# Shaping a minibinder against sulfate adenylyltransferase

Target, sulfate adenylyltransferase from Photobacterium (possibly a single domain): MWAVRFALLSALLCCSGLHNAIAQAELSSASSLQLSDEEQAIVRRIEQAYTKQAAMRVTAWRQLLKASRQQEELEQLKLVNDFFNQLKFLDDIEIWGREDYWATPLEFLGAGGGDCEEFSIAKYLSLRELGVDDKKLRLIYVKALTLNQFHMVLAYYPTPSAVPLLLDNLTADILQASQRPDLQPIYSFNGSKLWLMKQQGQGQLVGDASRIKHWQSLQQRVLHQQFAKPTRWLDKE

Starting minibinder, 79 residues: MEEYVPFKYDSAVFAAVMASLLRELGGFNVRFDKEKAEVLLPKKDLKKIADFLHNLFPVKDKGKGIYYEELLQLYEENQ

A model of the two together, with the target as the first chain:
């Protein structure tokens, strides 16, 4: 609901240079980082569900998105990547008591840490809210060959046929996929589409992204503003 | 007269967010230099600022603590 509300507002405003000028004027003429009433209400709910530190992390996230809105798309990638890579990297079993839980950005910020899915998904949803076209973004499930582990990264395609840029919680550097031979793609998806990845090319479209149960579950929790509680409370340690 | 120590961020946007966070939520008297992408930190508060940011964003990236280790080093250099 929160992300959907911001996405709908952005869609209404993104088609006009006048709308862009109005947004820039509002940022320059008032506190450009002040949260809306709706955002402040969510921050209060996060404090109640988690901690004061969680509320501060969510506030910083909203401030980052407001400050990033007028930046170029490639700069938005770096800002979002750098922000989320500050969170603690831990397995889901340690935080949620479950191995296969895809936390929402609010749950991720609420807990103060997550695994690769949480990092990649929070970056994806942030960029979508900033207005990056869904066709330019894919979440890619990979085998990380040097770690012998499954992993997830966010891919950004500047053009449909480009070698994508990868946002990865394991490195601060945003590298091209051709610079990451250590990652073997298995499948990828965005808001609507699912691809089986082959050794070469952009993969084979095989259906709707709703076929991924964890993705569907996450979207429902976003829609219904549900906040799971962690089993390990990082802010209290 | 209050002494300030500059702390540089990767971009002016990120510096602005961090300055706002430190001022509004941390209660620190910081200043922001957009041109240099720097937050001017009161020397007397360096340890407190480092602790505040660490509590929000625990540093355990693989030896590249985004800002906590650099802030702690800055504190030690200004003892």
């Amino acid at each position: 609901m929160w992300a959907v509300r911001f996405a709908l507002l952005s869609a209404l405003l993104c088609c006009s240079g006048l709308h862009n000028a109005i947004a820039q004027a509002e940022l320059s003429s008032a506190s450009s980082l002040q949260l809306s009433d709706e955002e402040q209400a969510i921050v209060r709910r996060i404090e109640q569900a988690y901690t004061k530190q969680a509320a501060m992390r969510v506030t910083a996230w909203r401030q980052l998105l407001k400050a990033s809105r007028q930046q170029e798309e490639l700069e938005q990638l770096k800002l979002v990547n750098d922000f989320f890579n500050q969170l603690k990297f831990l397995d889901d079993i340690e935080i949620w008591g479950r191995e296969d839980y895809w936390a929402t950005p609010l749950e991720f910020l609420g807990a103060g840490g997550g695994d690769c899915e949480e990092f990649s998904i929070a970056k994806y949803l942030s960029l979508r809210e900033l207005g990056v076209d869904d066709k330019k973004l894919r979440l890619i499930y990979v085998k990380a060959l040097t770690l012998n582990q499954f992993h997830m990264v966010l891919a950004y395609y500047p053009t449909p046929s480009a070698v994508p840029l990868l946002l990865d919680n394991l490195t601060a550097d945003i590298l091209q996929a051709s610079q990451r031979p250590d990652l073997q793609p298995i499948y990828s998806f965005n808001g609507s589409k699912l691809w089986l990845m082959k050794q070469q090319g952009q993969g084979q479209l095989v259906g709707d992204a709703s076929r991924i149960k964890h993705w569907q579950s996450l979207q429902q929790r976003v829609l219904h503003q549900q906040f799971a509680k962690p089993t390990r409370w990082l802010d209290k340690e | 007269m209050e002494e300030y120590v500059p702390f540089k961020y990767d971009s002016a946007v990120f510096a602005a967010v961090m300055a706002s966070l430190l001022r509004e939520l941390g209660g620190f008297n910081v200043r922001f230099d957009k041109e240099k992408a720097e937050v001017l930190l009161p020397k007397k508060d360096l340890k407190k600022i480092a602790d505040f940011l660490h509590n929000l964003f625990p540093v355990k990236d693989k030896g590249k603590g985004i800002y906590y280790e650099e802030l702690l080093q800055l504190y030690e250099e200004n003892q």

The site was mostly helical, combining hydrophobic target residues (Met56, Leu64, Leu79, Phe83, Leu87) with polar ones (Arg57, Gln63, Lys78, Asp82, Gln86). The binder met it with two helices and nearby loops.

All structures and binding outcomes here are computer predictions, judged by a model's score for the interface. Each variant was built on the best design so far and compared with it; swaps always refer to binder residues.

## 1. Phe57→Leu + Ile66→Val

Both binder residues sat in loops. Phe57 lay against the target's Arg57, Phe83, Gln86 and Leu87, while Ile66 touched its Gln86.

The variant was far inferior by the score and was dropped. The model could not place it reliably. Two smaller side chains may have left this patch underfilled.

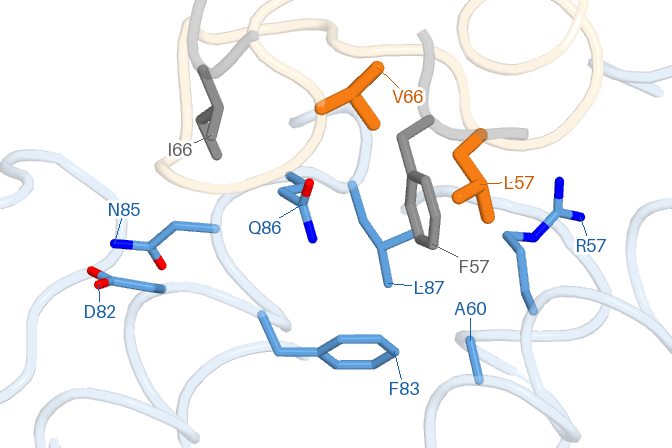
Phe57→Leu + Ile66→Val overlaid on the earlier pose near target Arg57, Phe83, Gln86 and Leu87, with old side chains gray, new ones orange and target residues blue. Throughout, dashed lines are the polar contacts of just the one model drawn; the text counts only contacts that most of the models share.

## 2. Ser20→Glu + Asp61→Phe

Ser20, in the binder's first helix, hydrogen-bonded to target Gln63. Asp61, in a loop, had no lasting target contact.

The predicted effect was positive, making this the best design so far. The pose shifted: Glu20 met target Leu33, and Phe61 rested on target Asn85 and Asn169 through Ala172. Binder Phe14 also gained contact with target Asp82. Covering fresh surface with an aromatic ring plausibly helped, though neither swap was tested alone.

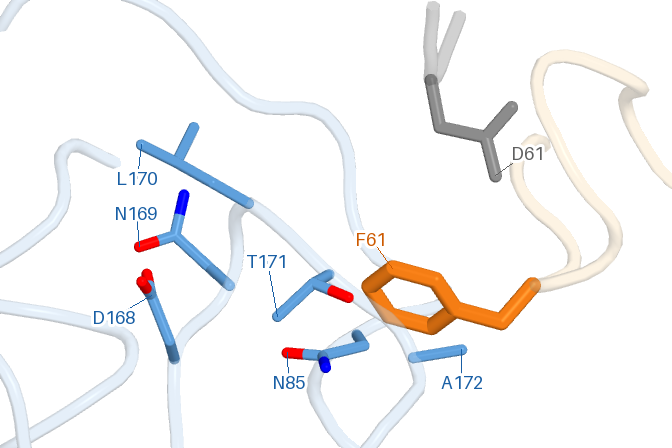
Asp61→Phe beside target Asn85 and Asn169 through Ala172, with the old binder overlaid on the new pose.

## 3. Phe14→Arg + Pro58→Thr

From the first helix, Phe14 contacted target Leu64, Leu79, Asp82 and Phe83. The loop residue Pro58 only grazed target Gln86 and Lys88.

A large negative effect was predicted, with no dependable pose, and the variant was discarded. Arginine probably brought charge into a mostly hydrophobic patch, and losing proline may have loosened the loop.

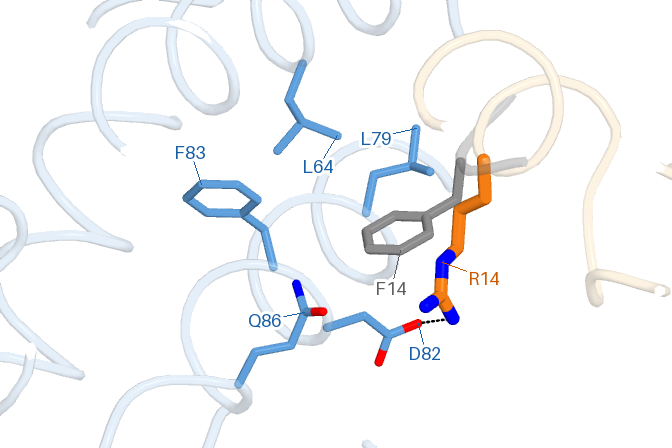
Phe14→Arg near target Leu64, Leu79, Asp82 and Phe83.

## 4. Phe14→Met + Glu20→Asn

Phe14 still occupied that patch, and Glu20, farther along the helix, leaned on target Leu33.

This variant proved superior by the score, and both swaps were carried forward. Met14 kept contact with target Leu64 and Leu79. Asn20 still touched Leu33 and restored the hydrogen bond to target Gln63. Flexible, nonpolar methionine seemed to suit the leucines, but either swap could explain the gain.

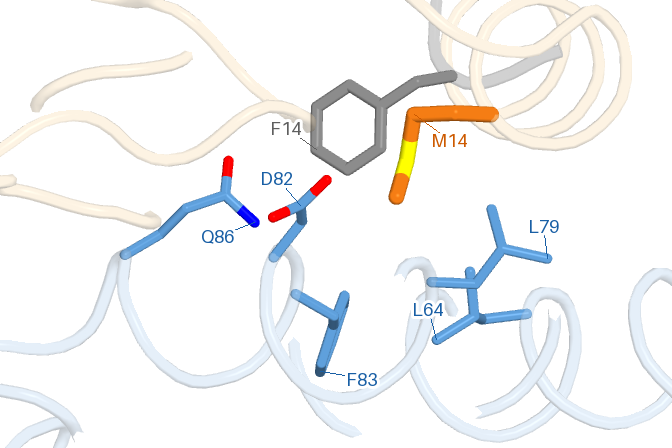
Phe14→Met near target Leu64, Leu79 and Phe83.

## 5. Ala16→Lys + Phe52→Tyr

Ala16, in the first helix, brushed target Leu33. Phe52, in the second, lay on target Met56.

The predicted effect was strongly negative, so neither swap stayed. Lys16 hydrogen-bonded to target Ser29 and touched Ala30 and Leu33, while Tyr52 kept the Met56 contact. Elsewhere, binder Ser11 lost a hydrogen bond to target Glu75, and Met14 left target Leu64. The new contacts apparently came at the expense of more useful ones.

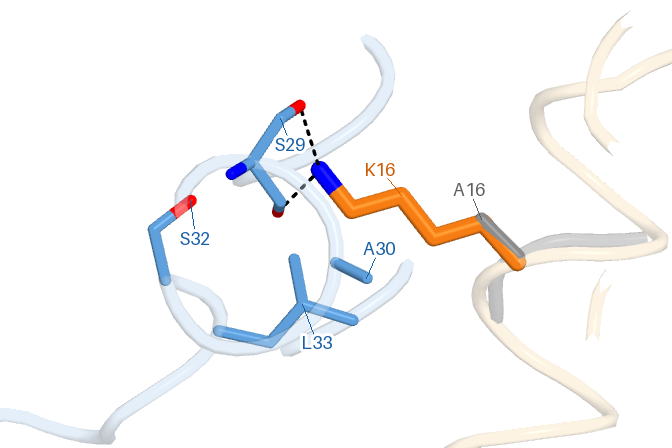
Ala16→Lys beside target Ser29, Ala30 and Leu33.

## 6. Phe57→His + Pro58→Ala

Binder Phe57 rested on target Arg57, Phe83, Gln86 and Leu87, and neighboring Pro58 now contacted target Lys88.

By the score, the variant was greatly inferior, and it was rejected. No trustworthy pose emerged. Histidine's smaller, more polar ring may have matched Phe83 and Leu87 poorly, while alanine restrains a backbone less than proline does.

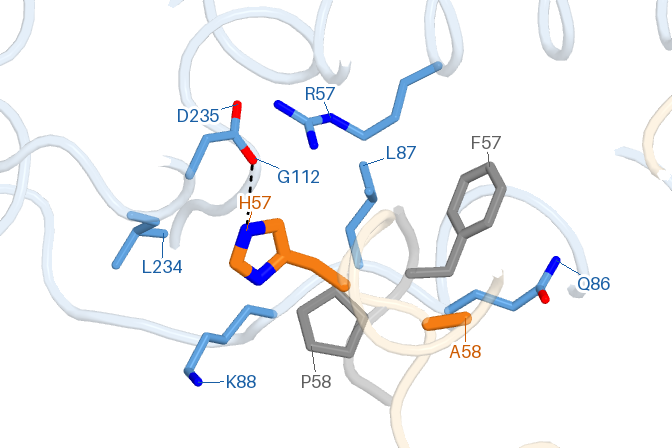
Phe57→His + Pro58→Ala near target Arg57, Gln86, Leu87 and Lys88.

## 7. Lys34→Leu + Phe57→Leu

Lys34 sat in a binder loop without regular target contact. Phe57 held its usual place by target Phe83 and Leu87.

The predicted effect was again heavily negative; the pose was uncertain and the variant was set aside. Leu57 had now fared badly with two different partners, suggesting that this position needed a broad, flat ring as well as hydrophobicity.

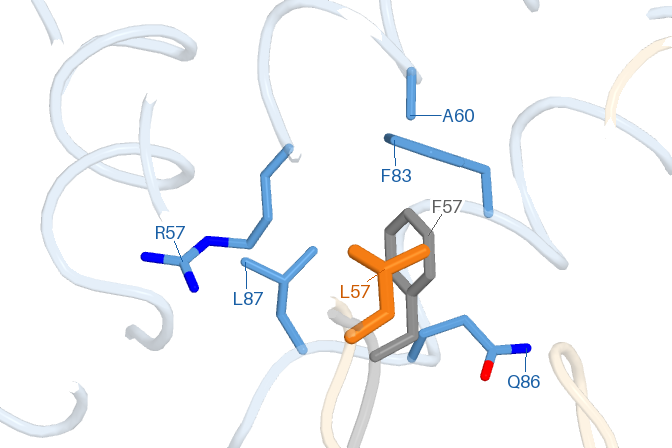
Phe57→Leu near target Arg57, Phe83, Gln86 and Leu87.

## 8. Phe32→Gly + Leu56→Arg

Phe32, on the binder's second strand, made no steady contact with the target. Leu56, in its second helix, touched target Gln53, Met56 and Arg57, also forming a backbone hydrogen bond with that arginine.

Far inferior by the score, this variant had no reliable placement and was dropped. The new arginine may have repelled target Arg57, and glycine may have destabilized the binder's strand.

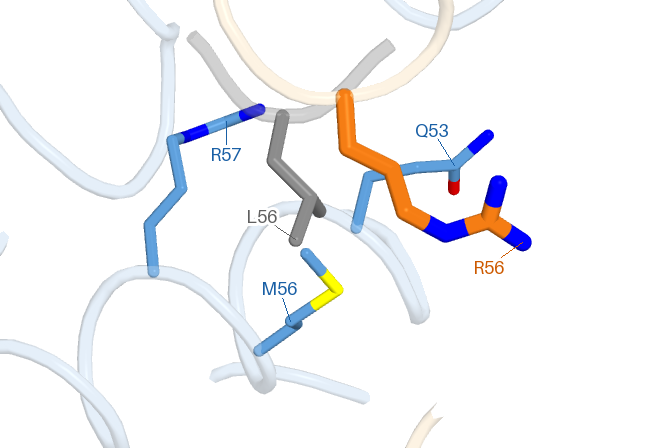
Leu56→Arg beside target Gln53, Met56 and Arg57.

## 9. Leu21→Tyr + Val30→Ile

Leu21, in the first helix, lightly touched target Met56 and Ala60. The loop residue Val30 had no persistent target contact.

The prediction was sharply negative, leaving the best design so far unchanged. Tyr21 pressed on Ala60 and hydrogen-bonded to its backbone, while Ile30 gained no contact. The pose moved, and Met14 lost target Leu64, perhaps because the bulkier tyrosine displaced the helix.

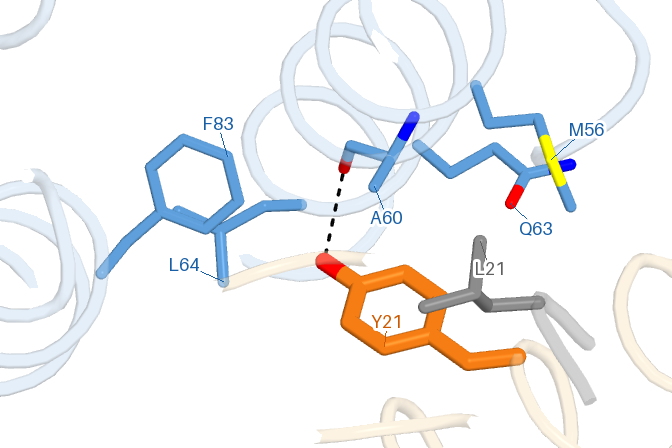
Leu21→Tyr near target Met56, Ala60 and Leu64.

## 10. Asn20→Asp + Phe32→Trp

Asn20 touched target Leu33 and hydrogen-bonded to Gln63. Phe32 had no stable role at the interface.

The variant came out much inferior by the score and was not kept. Asp20 preserved both contacts and Trp32 added none, yet Met14 again lost target Leu64. The contacts at the swapped positions did not explain the drop.

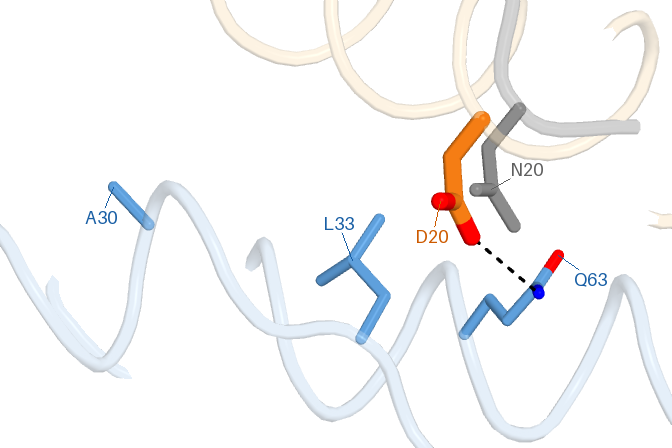
Asn20→Asp beside target Ala30, Leu33 and Gln63.

## 11. Val13→Ser + Gly65→Glu

Val13, in the first helix, nestled against target Ala67, Gln71 and Leu79. Gly65, in a loop, lacked consistent target contact.

The pair had a large negative predicted effect and was abandoned. The model found no convincing pose. Serine probably gave up useful nonpolar packing, and replacing glycine could have strained the loop.

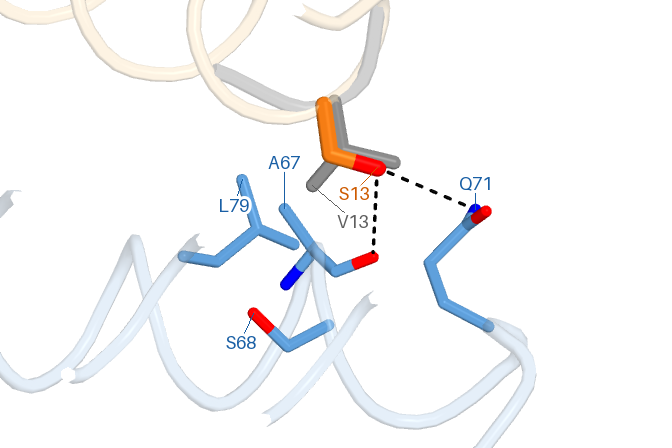
Val13→Ser near target Ala67, Gln71 and Leu79.

## 12. Arg23→His + Val30→His

Arg23 reached from the first helix to hydrogen-bond with the backbone of target Leu27. Val30 still had no regular contact.

The score marked this variant as far inferior, and it was discarded. Neither histidine engaged the target steadily, and binder Ser11 lost its bond to target Glu75. His23 was probably too short to replace arginine, although the cause of the distant loss was unclear.

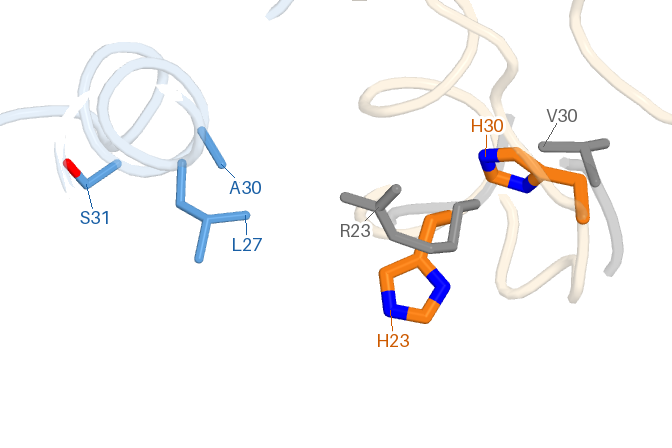
Arg23→His + Val30→His with target Leu27, Ala30 and Ser31.

## 13. Asn20→Glu + Leu25→Gln

Asn20 contacted target Leu33 and Gln63. Leu25, also in the first helix, lay on target Met56 and Thr59.

Here the predicted effect was positive, and the variant became the best design so far. Glu20 gave up the Gln63 hydrogen bond but reached both Ala30 and Leu33. Gln25 retained only Met56. Long polar side chains can pack with their carbon stems while their tips stay in water, which may have suited these positions. Their separate contributions remained unknown.

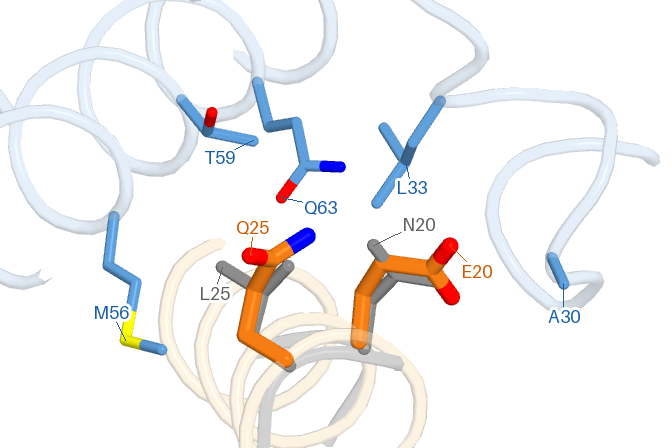
Asn20→Glu + Leu25→Gln near target Ala30, Leu33, Met56 and Thr59.

## 14. Asp10→Tyr + Gln25→Trp

The loop residue Asp10 formed a salt bridge with target Lys78, though it also sat near the like-charged Asp82. Gln25 touched target Met56.

This variant was inferior by the score and was passed over. Tyr10 packed against Asp82 and hydrogen-bonded to it, and Trp25 spread across target Lys52, Met56 and Thr59. The salt bridge vanished, however, as did a contact between binder Lys64 and target Ala172. Those losses may have outweighed the added packing.

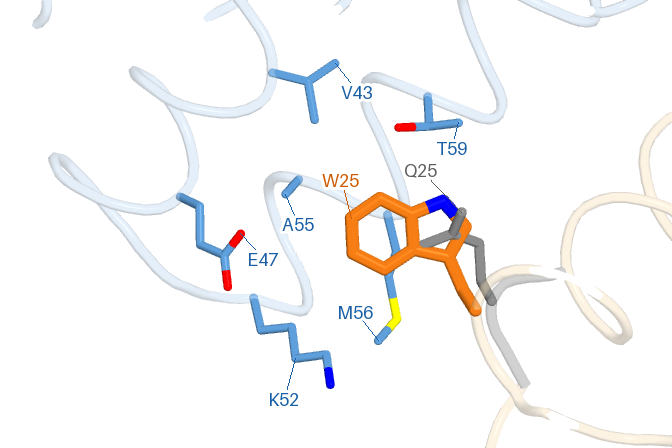
Gln25→Trp beside target Lys52, Met56 and Thr59.

## 15. Phe32→Gly + Leu56→Phe

Phe32 made no sustained target contact, while binder Leu56 fitted against target Gln53, Met56 and Arg57.

The predicted effect was severely negative, with no credible pose, and the swaps were dropped. Phenylalanine may have crowded the site. Both replacements of Leu56 came with Gly32, however, so damage to the binder's fold could explain both results.

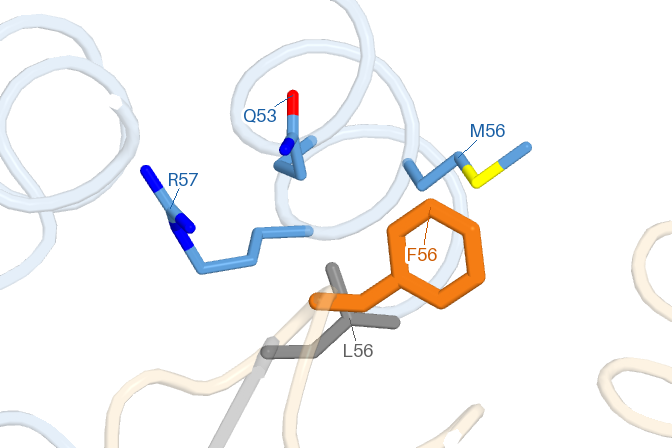
Leu56→Phe near target Gln53, Met56 and Arg57.

## 16. Ser11→Ala + Phe57→His

Ser11, in a binder loop, hydrogen-bonded to target Glu75. Phe57 covered target Arg57, Phe83, Gln86 and Leu87.

The variant was far inferior by the score, could not be placed with confidence, and was rejected. Alanine lacks serine's bonding hydroxyl, and histidine probably offered too little nonpolar surface. Every variant replacing Phe57 had lost its pose, though each carried a second swap.

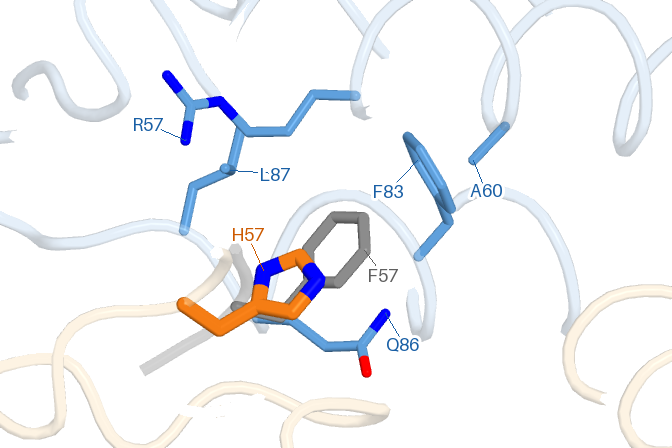
Phe57→His overlaid on the earlier pose near target Arg57, Phe83, Gln86 and Leu87.

## The final design and what the predictions favor

The best design overall was variant 13: MEEYVPFKYDSAVMAAVMAELLREQGGFNVRFDKEKAEVLLPKKDLKKIADFLHNLFPVKFKGKGIYYEELLQLYEENQ

It carried Phe14→Met + Ser20→Glu + Leu25→Gln + Asp61→Phe. It was far superior to the start by the score, with a confidently modelled interface.

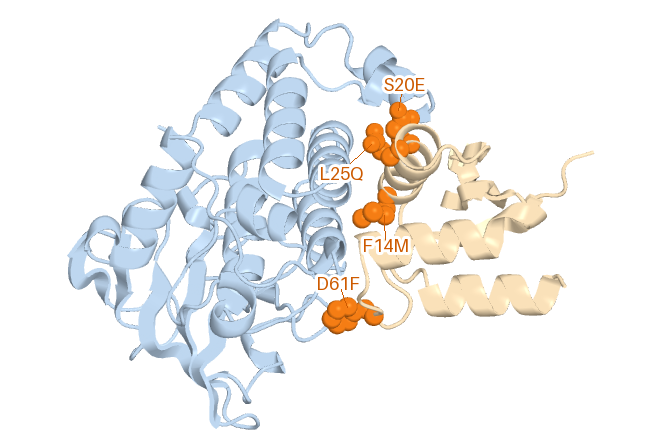
The final complex, with the target pale blue, the binder pale orange and side chains that differ from the start as orange spheres.

The predictions favor nonpolar side chains at binder positions 13, 14 and 17, with valine, methionine and valine covering the target surface around Leu64 and Leu79. They favor Phe52 and Leu56 against target Met56, phenylalanine at 57 against target Phe83 and Leu87, and another at 61 over target Asn85 and Leu170 through Ala172. Around these, the preferred design had Asp10 paired with target Lys78, Ser11 bonded to target Glu75, and long polar residues at 20 and 25.

With the caution that swaps always came in pairs, the predictions argue against smaller or more polar residues at binder positions 13 and 57, arginine at 14 or 56, added bulk at 21, and replacing Pro58 or Phe32. They also disfavor gaining new contacts at the cost of established ones, especially that between binder Met14 and target Leu64.